Replacements in a nanobody against a Pedobacter DUF6624 protein

The target is a DUF6624 domain-containing protein from Pedobacter, possibly just one domain of it.

Target sequence: MKISLFFLLSFIALNSFGQSKINSALAKSINMMFEEDQKWRAEYNKINFGEKSDYDEPTVNKMLAETDSGNLILAKKIILKYGFPGYNLVGTEASNQFWSIIQHCDDDLILQKKALFLMDKEVKRKNASASNNAMLRDRILVSEGKKQIYGTQVRYNVELKKSQPFPITDPENVDIRRKSVGLTTLAEYLKLFNR

Starting nanobody, numbered sequentially along the chain: QVQLVESGGGSAQPGGSLRLSCAVSGSRFRPTIMGWFRQAPGKQRELVARINLNHGITNYADSVKGRFTISRDNGWNTVYLQSNSLKPEDSAVYYCNVDLRNLYFDITIDYWGQGTQVTVSS

Modelled complex:
Amino acid sequence: MKISLFFLLSFIALNSFGQSKINSALAKSINMMFEEDQKWRAEYNKINFGEKSDYDEPTVNKMLAETDSGNLILAKKIILKYGFPGYNLVGTEASNQFWSIIQHCDDDLILQKKALFLMDKEVKRKNASASNNAMLRDRILVSEGKKQIYGTQVRYNVELKKSQPFPITDPENVDIRRKSVGLTTLAEYLKLFNR
Amino acid sequence: QVQLVESGGGSAQPGGSLRLSCAVSGSRFRPTIMGWFRQAPGKQRELVARINLNHGITNYADSVKGRFTISRDNGWNTVYLQSNSLKPEDSAVYYCNVDLRNLYFDITIDYWGQGTQVTVSS
């Protein structure tokens, strides 16, 4: 019967839609954005600490600004078309690299907040990093002059020669909140900055 | 070498105005947040006003909201505190604070000015 054959084809198509596939072109694009970001940030760091760079300071500053601007444009396009690219779409590496690009979009708070909102949904689905989400949330709070939740944003006090977190909401319970998103204790984290 | 140059402090009558300025020089790191804190005798240093230089969001202490305005010049290396409707309770040493970001390690380094006295007669 013709109707029975049509039902079988419909079930086959539904099974095909149930398989996830990595968008390798998007993942590669995100990797290229991240590599360019890291290249010019590393050269910037060399110059700031008096190390030898293959580029002069005006070139490094120009390329850093152009990279930040270009990555902002691309990040907006990715957010518009795909939302926050989670593990199922781009794999773990590219998903985490995209988070790093959003972290560096400090000039566009609206984009960062939109990315955070979309990433929250992916974290609830176990499709993005809960610890990276916590870091982005804290970065936005601190940039707005608000207390952070997880203590992930740190500043170095030159007079005390000591790294300290920006103000934390309910700091006595911060390690409970940190553990819930896969972060180490605050004390262990601060050792990275206090050597 | 980072230098913070504060100016504009001094004496005022109640209801008067003062304009404080703070200029940052000598840093290769980009300033991200600048602000003003104050400390009266016997009190802890408290935030007065801050501005995020990346997106322009400002924050004020409740005690100065509506009377004080923080702003920046177009060069992002100088901030101003326009302090209107001054009260004797505003008398304090005012300190400029700047947060410089190391873009590679994603850590912030903060510096403080030497302070400028503001005195509002009682």

Every binding outcome here rests on a predicted structure, so structures and outcomes alike are computed rather than measured.

The first trial is H55N, in the binder's CDR2 loop, and the takeaway is that predicted binding deteriorates sharply. H55 rests against target L109 and S143 and hydrogen-bonds to both the backbone and side chain of that serine. The variant cannot be placed reliably, perhaps because asparagine is too small to do both jobs. The starting design remains the baseline.

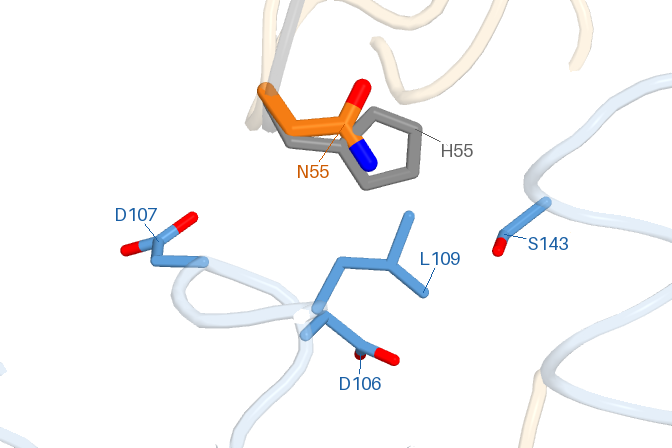
H55N laid onto the earlier pose, with the old side chain gray, the new one orange, and target D106, D107, L109 and S143 blue. Only one of the repeated predictions is pictured each time, with dashes for its possible hydrogen bonds; the discussion ignores those that don't recur across predictions.

R101Q, in CDR3, probably leaves the binder holding on about as tightly, by prediction. R101 sits near the like charge of target R139, while glutamine only grazes target D106 and R139. Removing a possible repulsion brings no evident gain, and R101 stays.

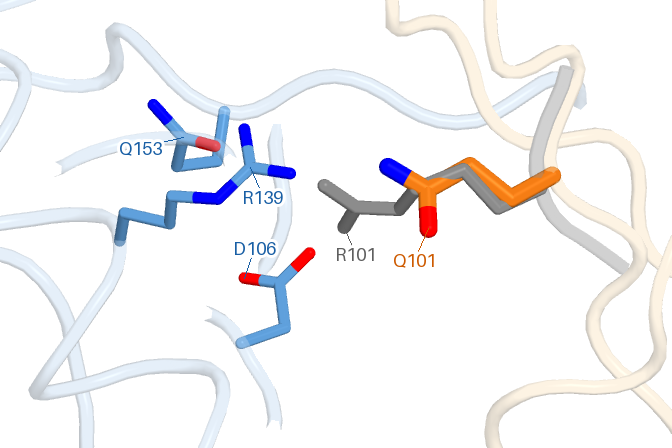
R101Q beside target D106, R139 and Q153.

Predicted binding strength for I33L, in CDR1, seems lower than for the baseline. I33 only brushes target V142, yet leucine leaves the binding arrangement uncertain. So slight a contact does not explain the loss. I33 is kept.

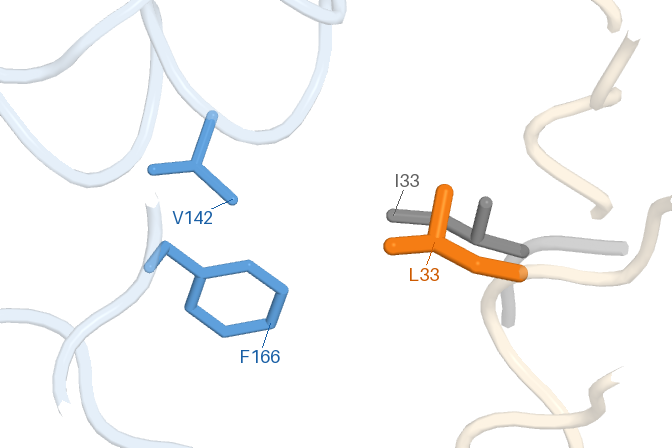
I33L with target V142 and F166.

As far as modelled binding goes, T108N in CDR3 is beneficial, and it enters the baseline. Both residues form backbone hydrogen bonds with target V154 and Y156 and lie against target R155 and F166. Elsewhere, binder R50 loses contact with target G145. Nothing in these contacts accounts for the gain.

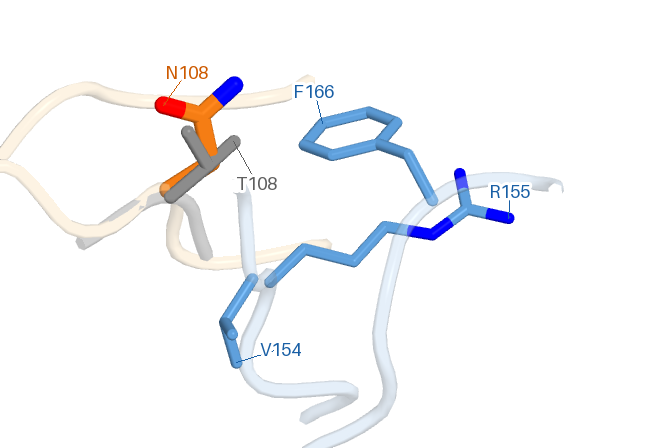
T108N with target V154, R155 and F166.

N108H is a predicted regression from the baseline. Histidine keeps the same backbone bonds and packing, and binder R101 even gains a salt bridge to target D106. The ring may fit less comfortably, but the contacts leave the cause open. N108 stays.

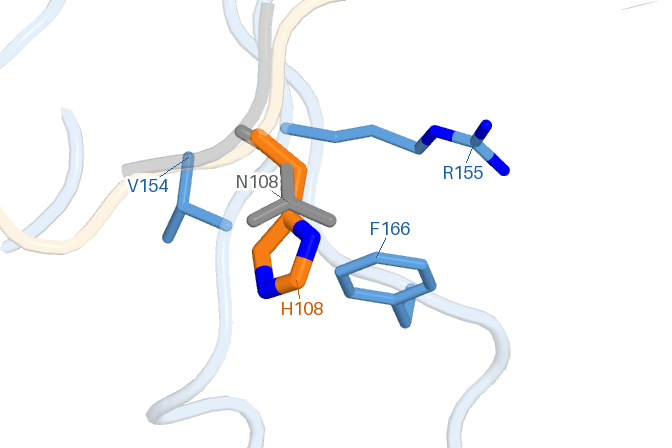
N108H with target V154, R155 and F166.

For I109V, in CDR3, the takeaway is that computed binding deteriorates. Isoleucine only skims target Y156 and V158, whereas valine settles against that tyrosine. Binder F29 gains a backbone hydrogen bond to target Y44, but binder Y104 leaves target R41. That distant loss may outweigh the closer local fit, and I109 is retained.

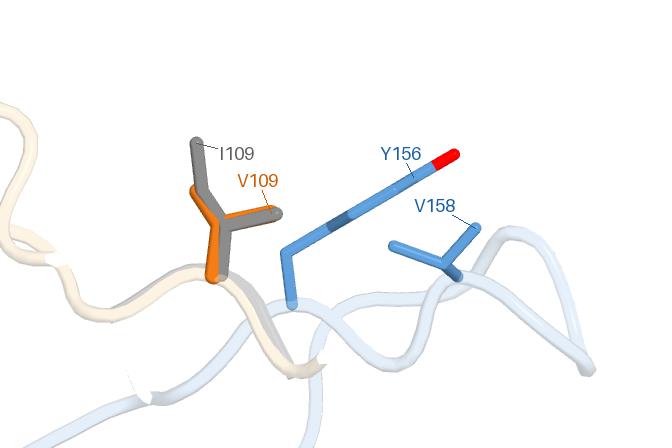
I109V beside target Y156 and V158.

D110Y, also in CDR3, is expected to leave the binder attached far less tightly. D110 lies against target R155, with its backbone bonded to target Y156 and V158. The tyrosine variant finds no dependable pose, suggesting that a bulky neutral ring is a poor substitute for an acid beside arginine. The baseline stands.

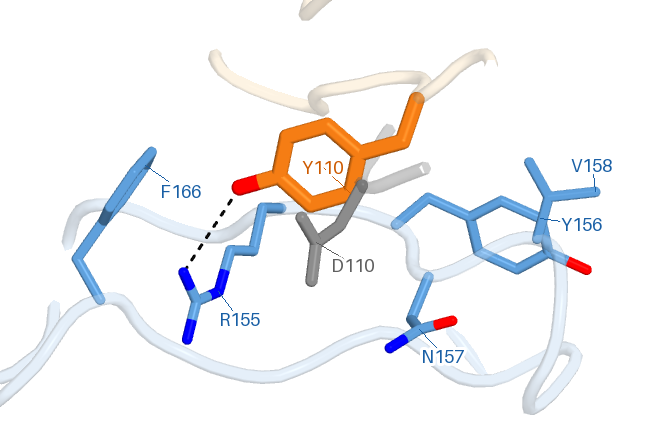
D110Y among target R155, Y156, N157, V158 and F166.

Predicted binding strength for F105S, in CDR3, seems higher than for the baseline, and serine is carried forward. Phenylalanine makes only glancing contact with target N45 and F49, and serine has no lasting contact at all. Binder I107 also loses its packing against target V154. Shedding a large, little-used hydrophobic group may help, though no new contact explains the gain.

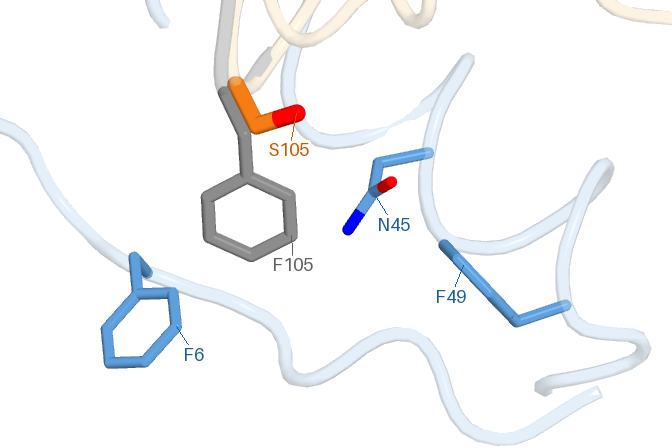
F105S with target F6, N45 and F49.

As far as predicted binding goes, D110H is strongly detrimental and is dropped. In this baseline, D110 adds a hydrogen bond with target N157 to its earlier contacts. Histidine, like tyrosine, yields no trustworthy placement, which again suggests that losing the negative charge, adding a ring, or both are costly.

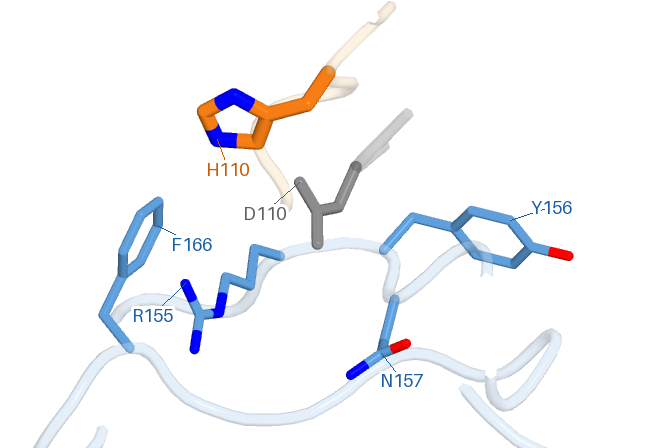
D110H among target R155, Y156, N157 and F166.

N54R in CDR2, together with D110E, is a large predicted improvement, and both join the baseline. N54 touches target D106, while arginine keeps that contact and reaches target D107 to form a salt bridge. E110 gives up the backbone bond to target V158, keeps the other contacts and adds a salt bridge to target R155. Both longer side chains plausibly help by reaching opposite charges, but neither can be credited alone.

The same pair shifts contacts elsewhere. Binder R30 gains a salt bridge to target D68, binder L103 and Y104 make new contacts with target Y44, and binder F29 leaves target Y44 and F49.

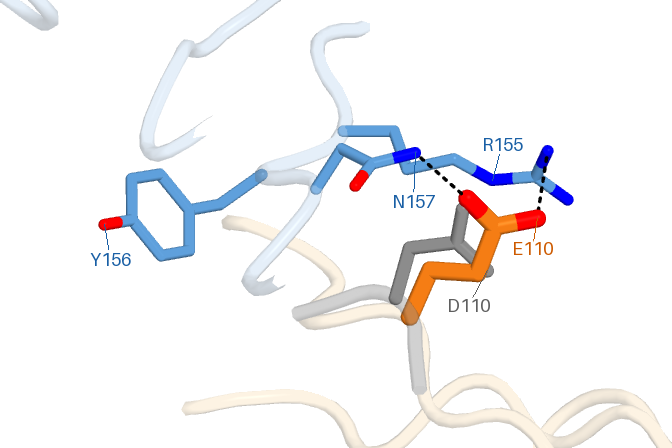
D110E with target R155, Y156 and N157.

The takeaway for R101D is that predicted binding deteriorates greatly. R101 now forms a salt bridge with target D106, although it is still near target R139. Aspartate instead sets one acid against another, and binder L103, Y104 and I109 each lose a contact. Since glutamine is tolerated in the starting design, the new repulsion may matter more than the missing arginine. R101 stays.

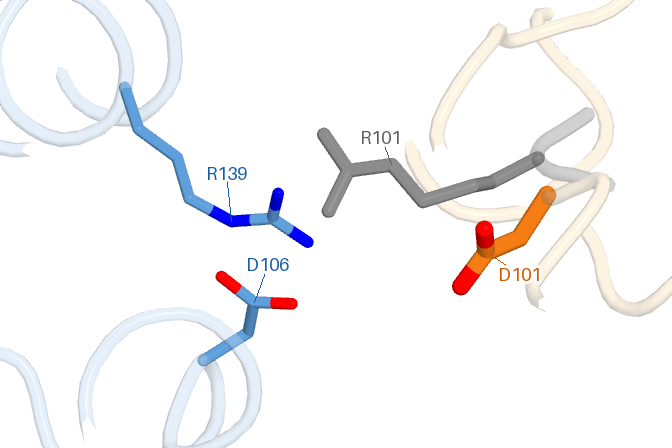
R101D beside target D106 and R139.

N59Q, in CDR2, probably loosens binding, according to the prediction. N59 hydrogen-bonds to the backbone of target E144, while glutamine bonds to and rests against target G145. The amide is the same, so the shorter reach seems to suit this loop better. N59 is kept.

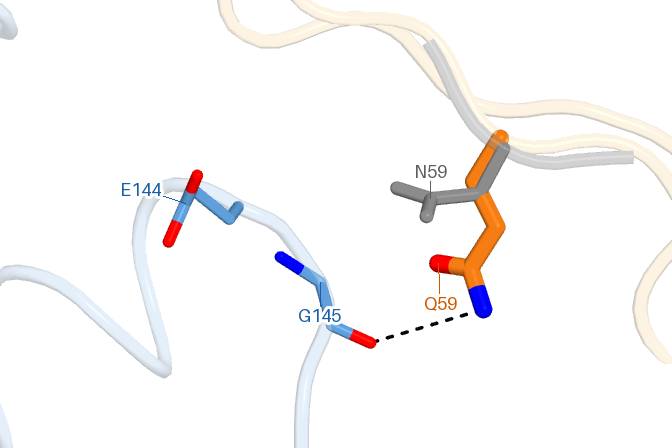
N59Q with target E144 and G145.

Computed binding strength for the CDR3 pair L103W and E110A seems far lower than for the baseline. L103 lies on target Y44 and makes backbone hydrogen bonds to target R41 and Y44. Tryptophan adds packing against target R41 and L64 but loses the bond to the tyrosine. Alanine forfeits the salt bridge to target R155 and the hydrogen bond to target N157. Either replacement could be responsible, and neither is kept.

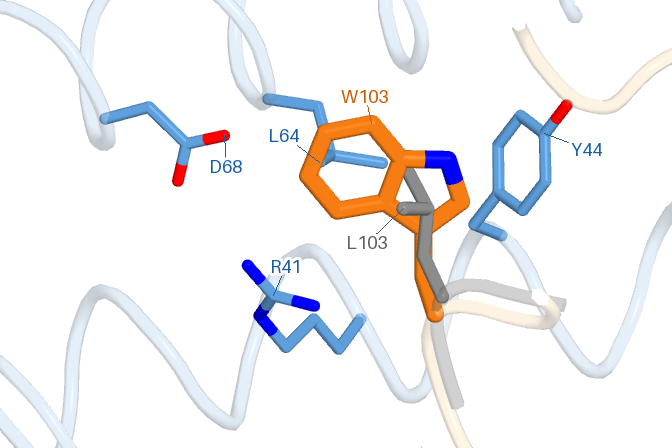
L103W among target R41, Y44, L64 and D68.

For modelled binding, R28Q in CDR1 is strongly detrimental. R28 lies along target I47, N48 and E57 and forms a salt bridge with the glutamate. Glutamine hydrogen-bonds to that acid and, through its backbone, to target Y44, while binder Y104 loses contact with that tyrosine. Neutral hydrogen bonds apparently cannot replace the charge pair, and R28 stays.

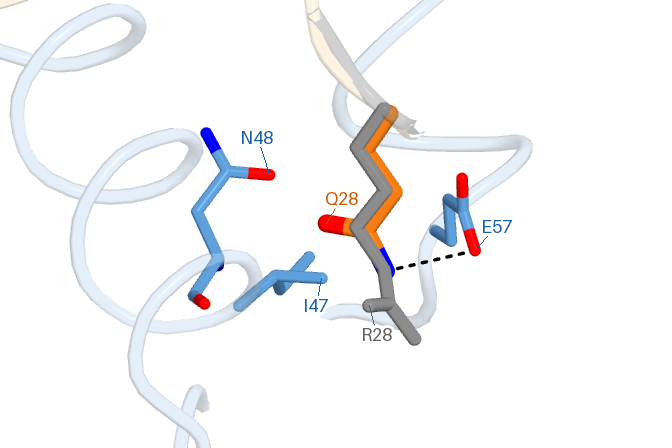
R28Q with target I47, N48 and E57.

F29M in CDR1, combined with L103G, is a large predicted regression. Methionine preserves the contact with target N48. Glycine loses both the packing and the bond to target Y44, with its backbone now bonding to target R41 and N45. Binder R28 and Y104 lose packing too. A bare, more flexible CDR3 could be the cause, but the replacements are not separated, and both are dropped.

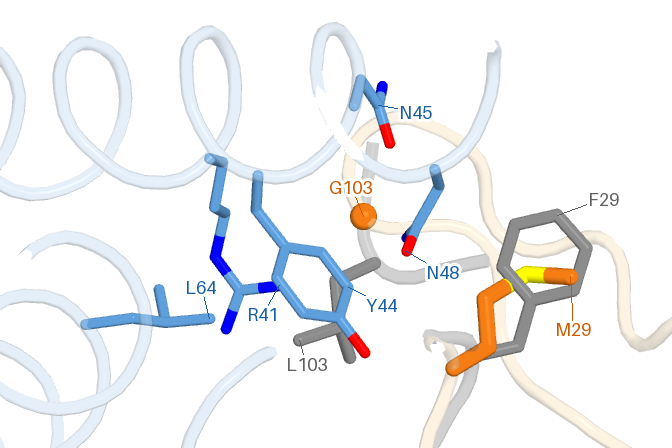
L103G and F29M among target R41, Y44, N45, N48 and L64.

For R28Y with F29Q, the takeaway is that computed binding deteriorates sharply. Tyrosine touches target E57 without a salt bridge and lets go of target I47 and N48. Glutamine trades packing against target N48 for a hydrogen bond to target Y44, and binder R30 switches from target D68 to D107. The result fits a need for positive charge at position 28, although F29Q may contribute. The baseline stands.

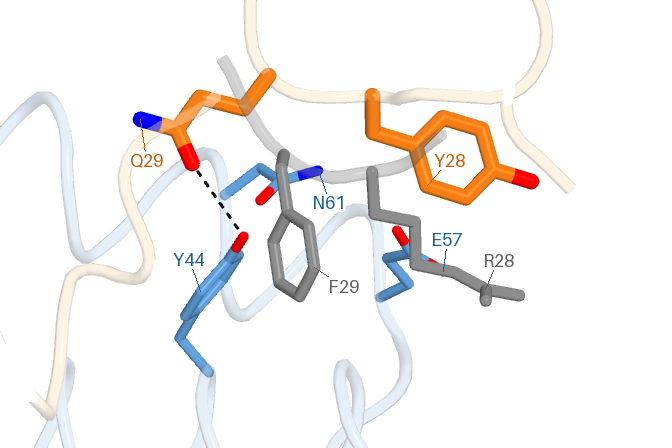
R28Y and F29Q, with the old binder laid onto the new pose, near target Y44, E57 and N61.

R54Y with H55N is expected to leave the binder holding on far less tightly, and neither is adopted. The pair removes both the charge that meets target D107 and the histidine that engages target L109 and S143, and no reliable complex emerges. H55N alone is damaging in the starting design, so the share due to R54Y is unknown.

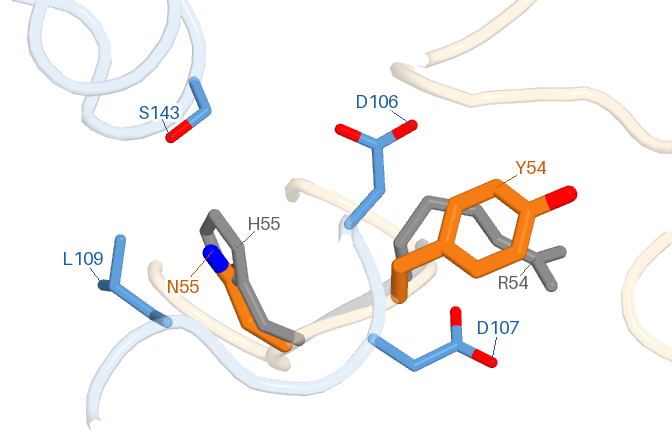
H55N and R54Y laid onto the earlier pose, near target D106, D107, L109 and S143.

Predicted binding strength for N59T with E110F seems far lower than for the baseline. Threonine loses the bond to target E144 and scarcely reaches that loop. Phenylalanine maintains backbone pairing and lies against target R155 and N157, but without the salt bridge or side-chain hydrogen bond. Both polar losses may count, and the pair is discarded.

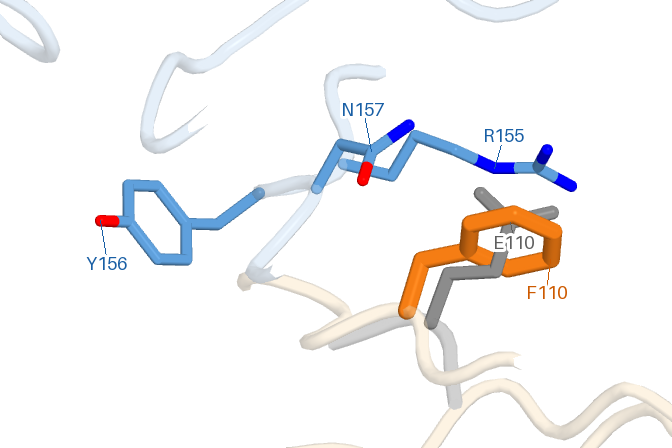
E110F with target R155, Y156 and N157.

The best design overall carries N54R, F105S, T108N and D110E. It is predicted to bind far better than the start, with a confidently modelled interface.

Final sequence: QVQLVESGGGSAQPGGSLRLSCAVSGSRFRPTIMGWFRQAPGKQRELVARINLRHGITNYADSVKGRFTISRDNGWNTVYLQSNSLKPEDSAVYYCNVDLRNLYSDINIEYWGQGTQVTVSS

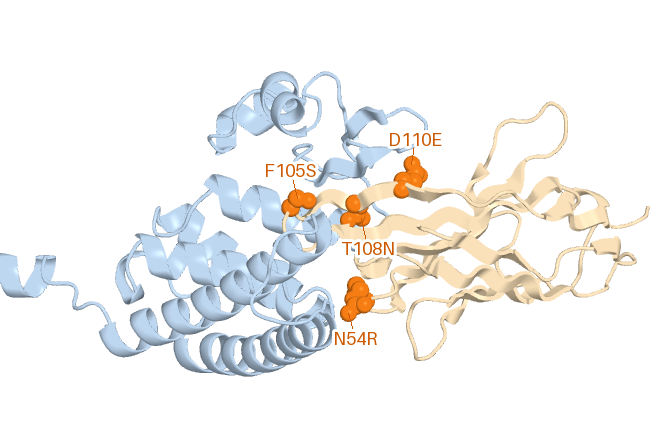
The final complex, with the target pale blue, the binder pale orange and the side chains that differ from the start as orange spheres.

The predictions favor a binder that answers this target's charges locally. Binder R28, R30, R54 and R101 meet target E57, D68, D107 and D106, respectively, while binder D99 and E110 meet target R155, and binder D106 meets target R139. Single replacements argue most directly for arginine at 28, an acid at 110 and no acid at 101. The gain from R54 and E110 is seen only as a pair.

They also favor binder H55 and N59 against the target's S143 and E144, and isoleucine at binder positions 33 and 109. Binder N108 and E110 pair their backbones with the target strand at Y156, and serine is preferred to phenylalanine at binder position 105. Binder F29, L103 and Y104 cover the target helix from R41 to N48 with hydrophobic and aromatic side chains, though none is tested alone.

In the binder, the predictions disfavor rings at 110, histidine in place of N108, shrinking H55 and lengthening N59. Variants that add packing while giving up salt bridges also fare poorly.